The target is a HotDog ACOT-type domain-containing protein from Lactobacillaceae.

Target sequence: MDNIFFKRQMADYFVTPSMLNHMNITHGGTILYNIDSAMGIFANSYCHSRTLTGRIDKFIFHKKSYVGDHINFCITLLKTTSKTLTIYAEVNRLSLNSSDMELIGEAVFTYVVVDKNLEPIIGAIKPYKLTNTKEISYVKAIKKRFGIN

Starting minibinder sequence: SREREERKARYERKMYYYEDKVRNLFSQLQAVQRSPDDSPAAKRRAAELKRKMKKAQRHQKKYIALIQQ

Co-folded model of the target and the binder:
Amino acid sequence: MDNIFFKRQMADYFVTPSMLNHMNITHGGTILYNIDSAMGIFANSYCHSRTLTGRIDKFIFHKKSYVGDHINFCITLLKTTSKTLTIYAEVNRLSLNSSDMELIGEAVFTYVVVDKNLEPIIGAIKPYKLTNTKEISYVKAIKKRFGIN
Amino acid sequence: SREREERKARYERKMYYYEDKVRNLFSQLQAVQRSPDDSPAAKRRAAELKRKMKKAQRHQKKYIALIQQ
């Protein structure tokens, strides 16, 4: 039985000429916008409830991306509290000259579960429990690397 | 000019067409690569998908270059 909240491939886009900065590199805000959107959908699917971005914990650009790149997100739930979800994404690219994905960035965001009035809901999030050893190791390593308890 | 803008729009439509092709082929390639099936037939299918994807990427690259001129 697969954990759909572990390394879930979600959302993609292609870098178009209009997304480039003056140096012909993808504007960092484009990546940020797309990953926040993907993680929001991911958070909503876990909670079956509305969520808002509460915090951008970390966003790291390891490598640049260029026009024509196919950008993909690999998204993992790290932890939940009574009202939040902390979510990690690998940002991967498929260049015009490759059939293999390359890691170009990483992100950790925290989302808040909210009601129709956009107020936090306490206790609306089912406990997140990992039992697979590889999943536990992966998540533990990310938490340690990013200082997440 | 109007002619230049119409030509750019045509190239953009082509670019999007080949982006969609690449997206679909990559999705199929990932499905094959994630399967535990390690048979010669599965390997041939992956190679075929890679060849088709590279062809679509060459078209994508062509129209990007035409748009940026």
């Amino acid at each position: 039985m697969d954990n759909i909240f572990f390394k879930r491939q979600m959302a993609d886009y292609f870098v178009t000429p209009s997304m480039l900065n003056h140096m012909n590199i993808t504007h960092g805000g484009t990546i940020l916008y797309n990953i926040d959107s993907a993680m929001g959908i991911f958070a909503n699917s876990y909670c079956h409830s509305r969520t808002l971005t509460g915090r951008i914990d970390k966003f790291i650009f390891h490598k640049k991306s260029y026009v024509g790149d196919h950008i993909n997100f690999c998204i993992t739930l790290l932890k939940t509290t009574s009202k939040t979800l902390t979510i990690y994404a690998e940002v991967n690219r498929l260049s015009l000259n490759s059939s293999d994905m390359e890691l170009i960035g990483e992100a950790v965001f925290t989302y808040v579960v909210v009601d129709k009035n956009l107020e936090p809901i306490i206790g609306a999030i089912k406990p997140y429990k990992l039992t697979n050893t590889k999943e536990i190791s992966y998540v533990k390593a990310i938490k340690k690397r990013f200082g997440i308890n | 000019s109007r002619e230049r803008e119409e030509r750019k729009a045509r190239y953009e439509r082509k670019m999007y067409y080949y982006e969609d092709k690449v997206r679909n082929l990559f999705s199929q390639l990932q499905a094959v690569q994630r399967s535990p099936d390690d048979s010669p037939a599965a390997k041939r299918r992956a190679a075929e998908l890679k060849r088709k994807m590279k062809k679509a990427q060459r078209h994508q690259k062509k129209y990007i270059a035409l748009i940026q001129q």

All structures and binding effects here are computed rather than measured, so read them as predictions.

## Mutant 1: R23E/Q57T

The R23E/Q57T mutant's predicted affinity is far lower than that of the parent sequence, meaning the best design so far. In the parent, Arg23 on helix 1 forms a salt bridge with target Asp12, and Gln57 on helix 2 hydrogen-bonds to the target backbone at Ser95 and Ser98. Glutamate may repel Asp12 and threonine may be too short, but the mutant has no reliable bound model to check.

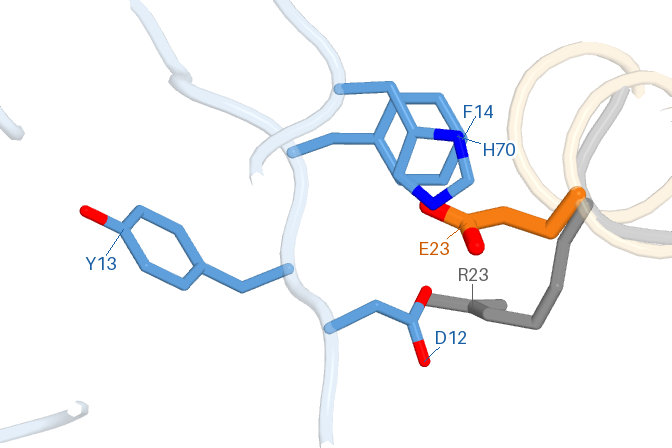
R23E overlaid on the parent's pose near target Asp12 and Phe14, with the old side chain gray, the new one orange and target residues blue. Each close-up shows one of several predicted models, with close polar atoms joined by dashes; the text counts only contacts that most of the models share.

## Mutant 2: V22L/Q57L

With V22L/Q57L, binding is expected to decrease sharply. Binder Val22 rests against target Phe14, where leucine may be too bulky, and a leucine side chain cannot make Gln57's hydrogen bonds. The mutant finds no convincing placement, and either edit could be responsible.

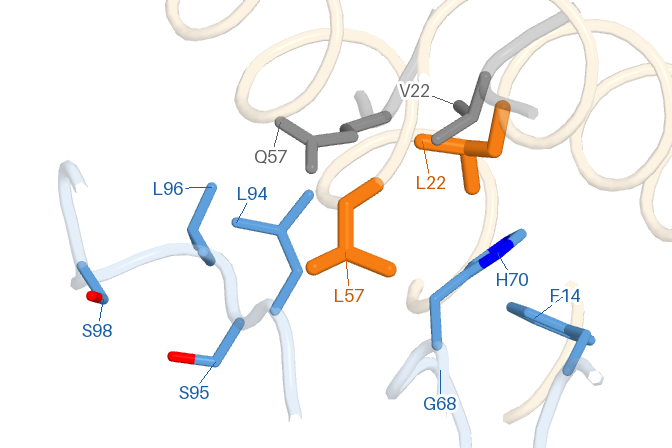
V22L and Q57L near target Phe14, Ser95, Leu96 and Ser98.

## Mutant 3: R23E/Q68N

When R23E/Q68N is introduced, modeled binding is greatly weakened, leaving no dependable complex. An acid again replaces the arginine facing target Asp12, while shortening binder Gln68 may cost its contact with target Pro17. Charge repulsion is plausible, although R23E is not tested alone.

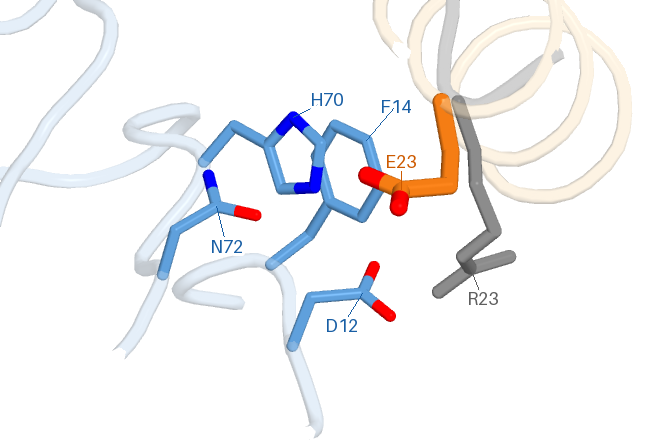
R23E overlaid on the parent's pose beside target Asp12, Phe14 and His70.

## Mutant 4: R23H/F26W

The predicted binding outlook for R23H/F26W is strongly negative. Binder Phe26 lies against target Leu94 and Met101, a hydrophobic patch that may not accommodate tryptophan. Histidine also lacks arginine's reach and steady charge. Without a trustworthy bound structure, both explanations remain guesses.

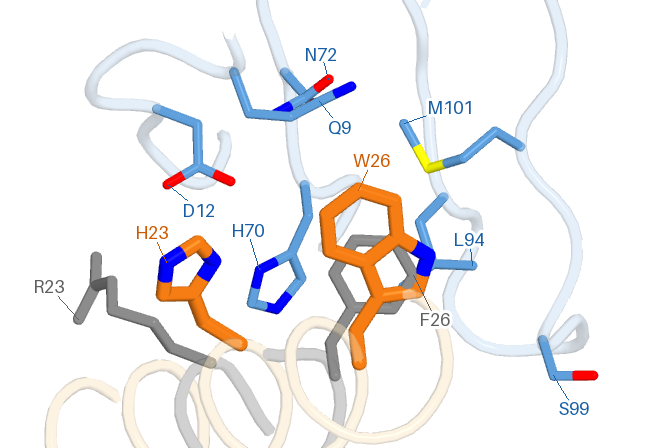
R23H and F26W near target Asp12, Leu94 and Met101.

## Mutant 5: R23Y/K54R

If you make R23Y/K54R, predicted binding goes down steeply. Binder Lys54 has no consistent target contact, so suspicion falls on the tyrosine replacing Arg23 beside target Asp12 and Phe14. The mutant cannot be placed reliably, however, and the edits are not separated.

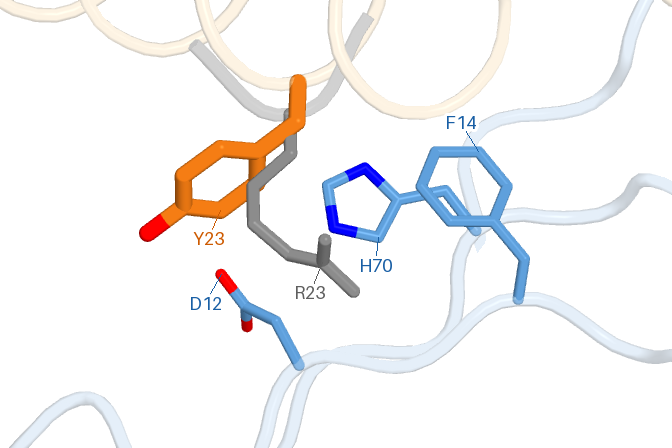
R23Y beside target Asp12, Phe14 and His70.

## Mutant 6: K50Y

The K50Y mutant's computed affinity appears far lower than the parent's. Binder Lys50 leans on Ser99 in a target loop, which may suit a flexible, charged chain better than a rigid ring. No clear binding mode emerges, and the starting design remains the parent sequence.

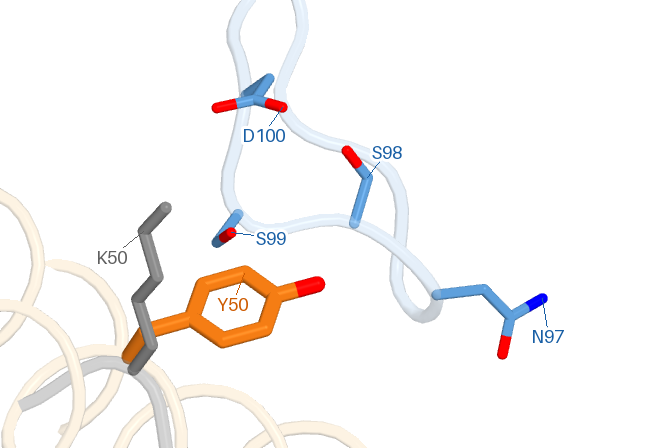
K50Y overlaid on the parent's pose near target Ser99 and Asp100.

## Mutant 7: Q33R/Q60L

Once Q33R/Q60L is in place, binding is expected to increase greatly. Binder Gln33 has no regular partner, whereas Arg33 forms a salt bridge with target Asp100 and a hydrogen bond to the Ser99 backbone. Leu60 gives up glutamine's hydrogen bond to the target Gly68 backbone but stays against Phe14 and Leu96, hydrophobic neighbors that plausibly suit it.

Elsewhere, binder Met15, Tyr16 and Lys61 gain contacts with target Phe14, Thr16 and Asn97, respectively. Binder Val22 and Arg23 leave Phe14, and Arg23 loses its salt bridge, so that bridge seems dispensable here. Both edits carry forward, with their individual contributions unresolved.

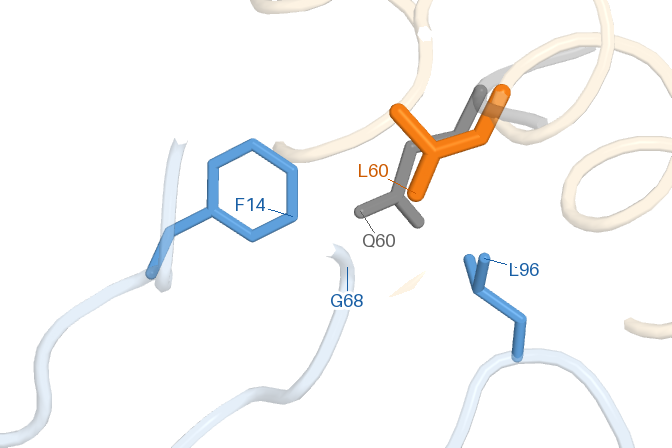
Q60L among target Phe14, Gly68 and Leu96.

## Mutant 8: F26S/I64W

Introducing F26S/I64W severely weakens predicted binding. Serine removes the ring covering target Leu94 and Met101, while tryptophan adds bulk where binder Ile64 meets target Val67 and Leu96. Lost packing or crowding could explain why no credible complex forms.

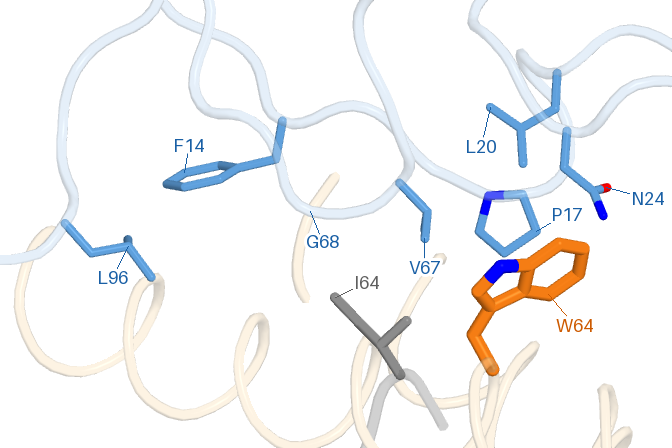
I64W near target Pro17, Val67 and Leu96.

## Mutant 9: E19G/Q68M

For E19G/Q68M, the computed binding outlook is positive. Binder Glu19 touches target Phe14 and hydrogen-bonds to His70; Gly19 bonds to His70 through its backbone. Met68 keeps the contact with target Pro17 and adds Val67, a nonpolar pair that probably suits methionine. Binder Met53 loses touch with target Leu94. Both edits join the parent sequence.

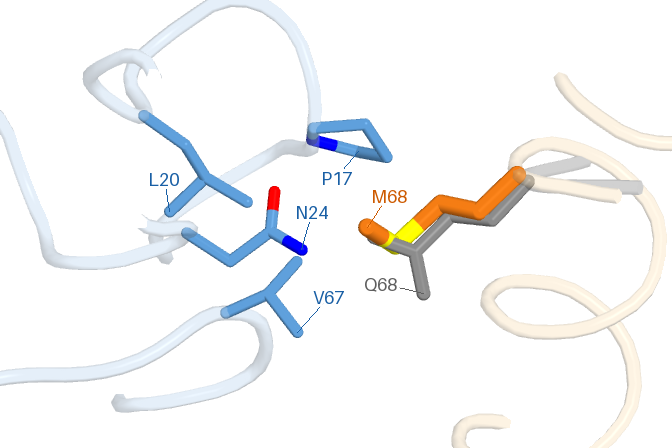
Q68M beside target Pro17 and Val67.

## Mutant 10: Y16R/L29F

If you make Y16R/L29F, predicted binding stays about level. Binder Tyr16 lies against target Phe14 and Thr16, which arginine only brushes, and residue 29 just grazes target Ser99 in either form. Both positions seem tolerant, unless their effects cancel. Neither edit is kept.

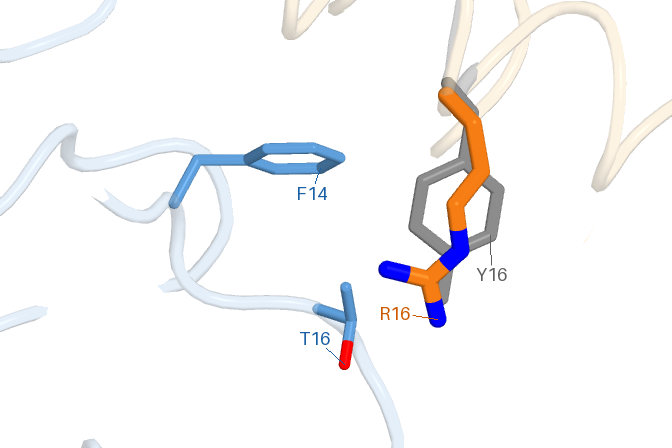
Y16R beside target Phe14 and Thr16.

## Mutant 11: Y17F

The Y17F mutant's modeled affinity seems about the same as the parent's. Neither ring makes lasting contact with the target, so removing the hydroxyl probably matters little. The parent keeps Tyr17.

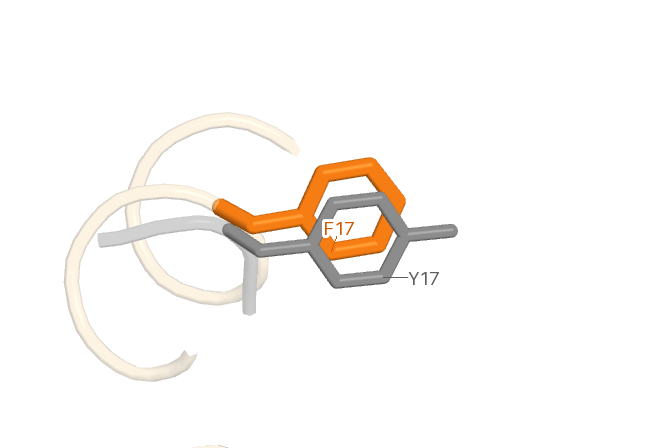
Y17F, with no target residue near enough to draw.

## Mutant 12: M15E/R23F

With M15E/R23F, binding is expected to fall far below the parent's. Binder Met15 spans target Phe14, Thr16 and Pro17, but glutamate retains only Phe14, and binder Tyr16 also loses Thr16. Phe23 still touches target Asp12. A charge on this largely nonpolar patch is a likely cost, though Phe23 may contribute.

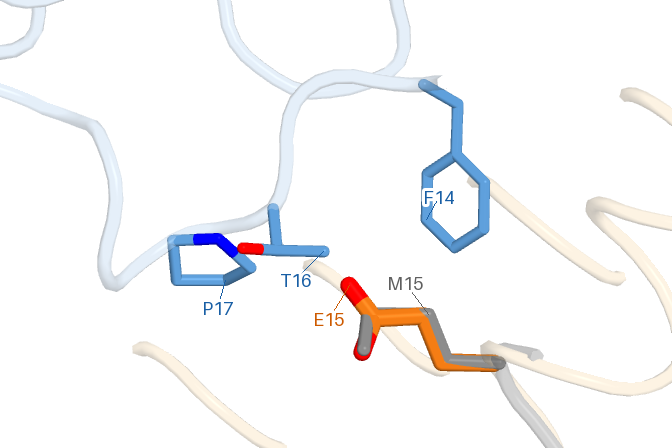
M15E beside target Phe14, Thr16 and Pro17.

## Mutant 13: L60K/I67A

When L60K/I67A enters the parent sequence, predicted binding is much weaker. Lys60 keeps leucine's contacts with target Phe14 and Leu96 and adds hydrogen bonds to His70 and the Gly68 backbone. These may not repay the cost of burying a charge. Ala67 also drops a faint contact with target Pro17, while binder Met15 and Val22 lose target Thr16 and His70, respectively.

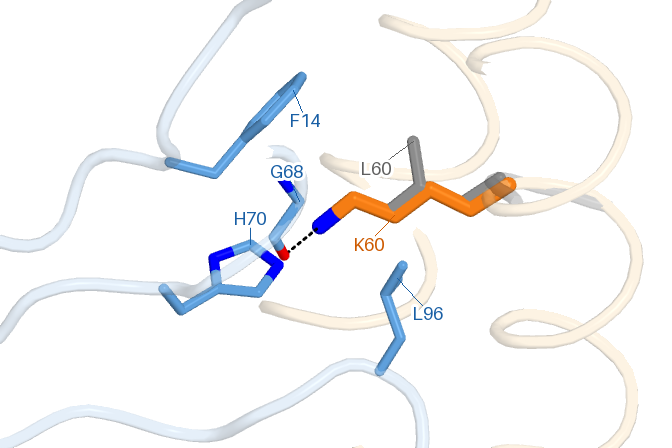
L60K among target Phe14, Gly68, His70 and Leu96.

## Mutant 14: M53T/Q57W

The modeled outlook for M53T/Q57W is strongly negative. The binder shifts, with residue 53 moving from target Ser99 to Leu96. Trp57 bonds to the target backbone at Gly68 instead of Ser95 and Ser98. Binder Arg33 finds new backbone partners but loses its salt bridge, and Leu60 leaves target Leu96. This suggests that the original pair helps hold the binder in register.

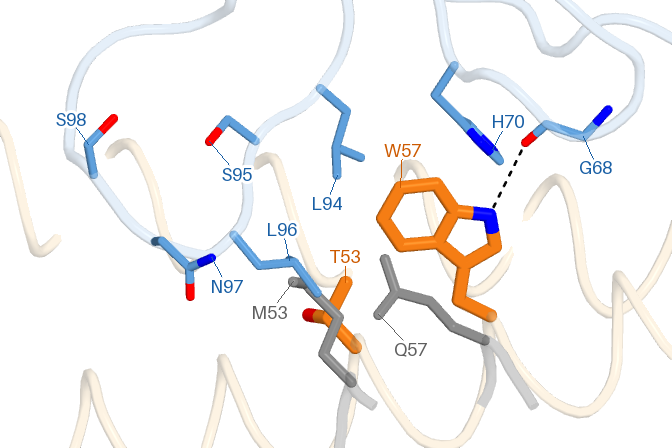
M53T and Q57W near target Gly68, Leu94, Ser95, Leu96 and Ser98.

## Mutant 15: M15Y/M53Q

Make M15Y/M53Q, and predicted binding drops sharply. The edits replace the methionines that meet target Phe14, Thr16 and Pro17 at one site and Ser99 at another. The mutant's placement is too uncertain to show which change hurts.

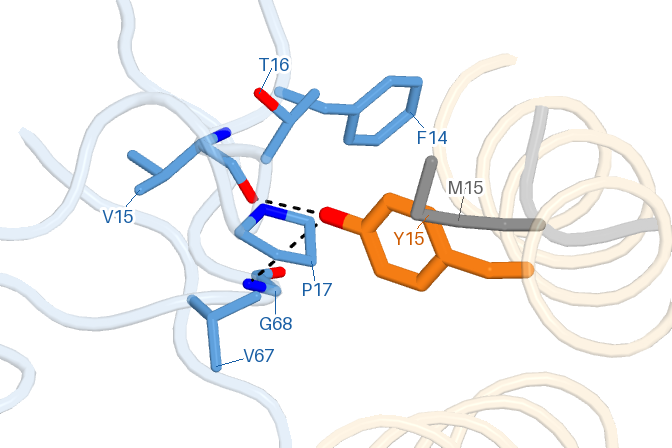
M15Y near target Phe14, Thr16 and Pro17.

## Mutant 16: K61A

The K61A mutant's predicted affinity is higher than the parent's. Binder Lys61 rests on target Leu96, which alanine hardly reaches, so the contacts do not explain the gain. Alanine may stabilize the helix or spare the cost of immobilizing a long, charged chain. K61A carries forward.

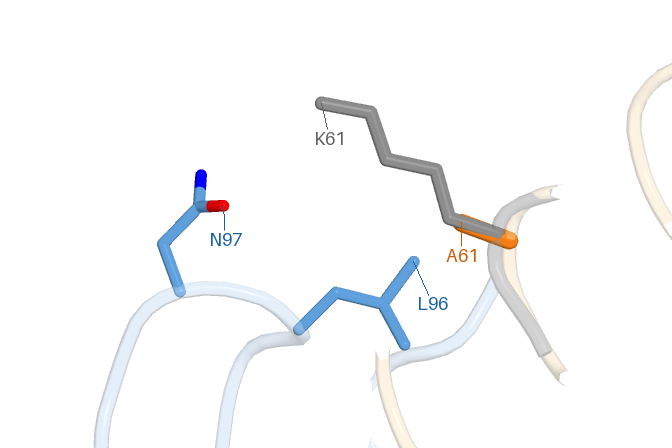
K61A beside target Leu96 and Asn97.

## Mutant 17: V22Q/R23Q

Once V22Q/R23Q is made, binding is expected to decrease. Gln22 adds a hydrogen bond to valine's contact with target His70, and Gln23 touches His70 as well as Asp12. The added contacts do not account for the decline, but losing a nonpolar surface or a positive charge near Asp12 might. The parent stays unchanged.

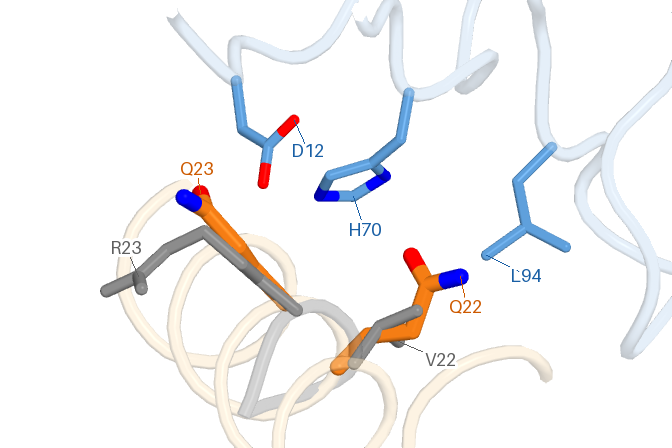
V22Q and R23Q near target Asp12, His70 and Leu94.

## Mutant 18: M15Y

When M15Y is introduced alone, computed binding is greatly weakened. Tyrosine retains target Phe14 and Thr16, reaches Val67 and hydrogen-bonds to the Val15 backbone, but loses Pro17. Glutamate at this position also loses Pro17, suggesting that methionine's flexible, nonpolar chain fits this surface better than either.

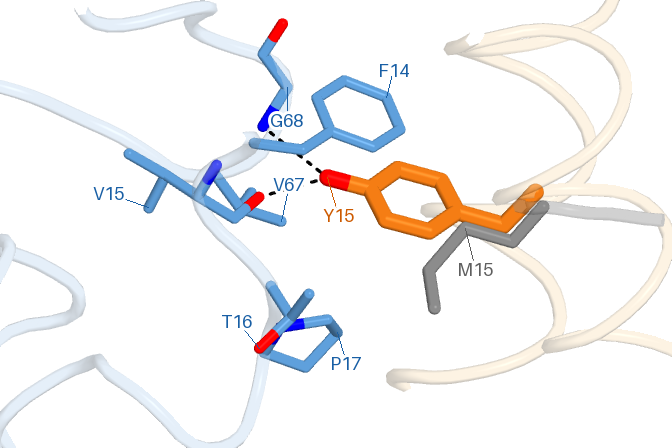
M15Y among target Phe14, Val15, Thr16, Pro17 and Val67.

## What the predictions favor

The best design combines E19G/Q33R/Q60L/K61A/Q68M and is predicted to bind far better than the starting sequence.

Final sequence: SREREERKARYERKMYYYGDKVRNLFSQLQAVRRSPDDSPAAKRRAAELKRKMKKAQRHLAKYIALIMQ

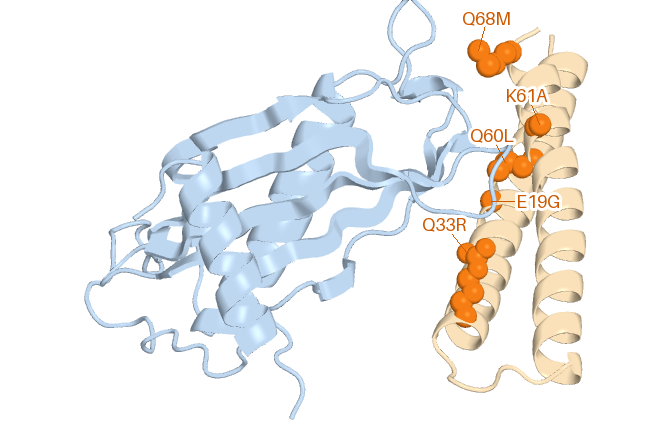
The final complex, with the target pale blue, the binder pale orange and side chains that differ from the start as orange spheres.

The predictions favor nonpolar side chains over the target's hydrophobic patches: binder Met15 on target Phe14 and Pro17, Phe26 on Leu94 and Met101, Leu60 on Phe14 and Leu96, Ile64 on Val67, and Met68 on Pro17 and Val67. Along the target loop from Ser95 to Asp100, they favor binder Gln57 for hydrogen bonds to the backbone and Arg33 for a salt bridge, with Lys50 and Met53 against target Ser99. Small residues suit binder positions 19 and 61, while Val22 and Arg23 are best retained beside target His70 and Asp12.

The clearest changes to avoid are tyrosines at binder positions 15 and 50, each unfavorable alone. Paired edits also argue, less directly, against charge at 15 or 60, extra bulk at 64, and replacing Arg23, Phe26 or Gln57. On this target, added hydrogen bonds do not by themselves signal better predicted binding.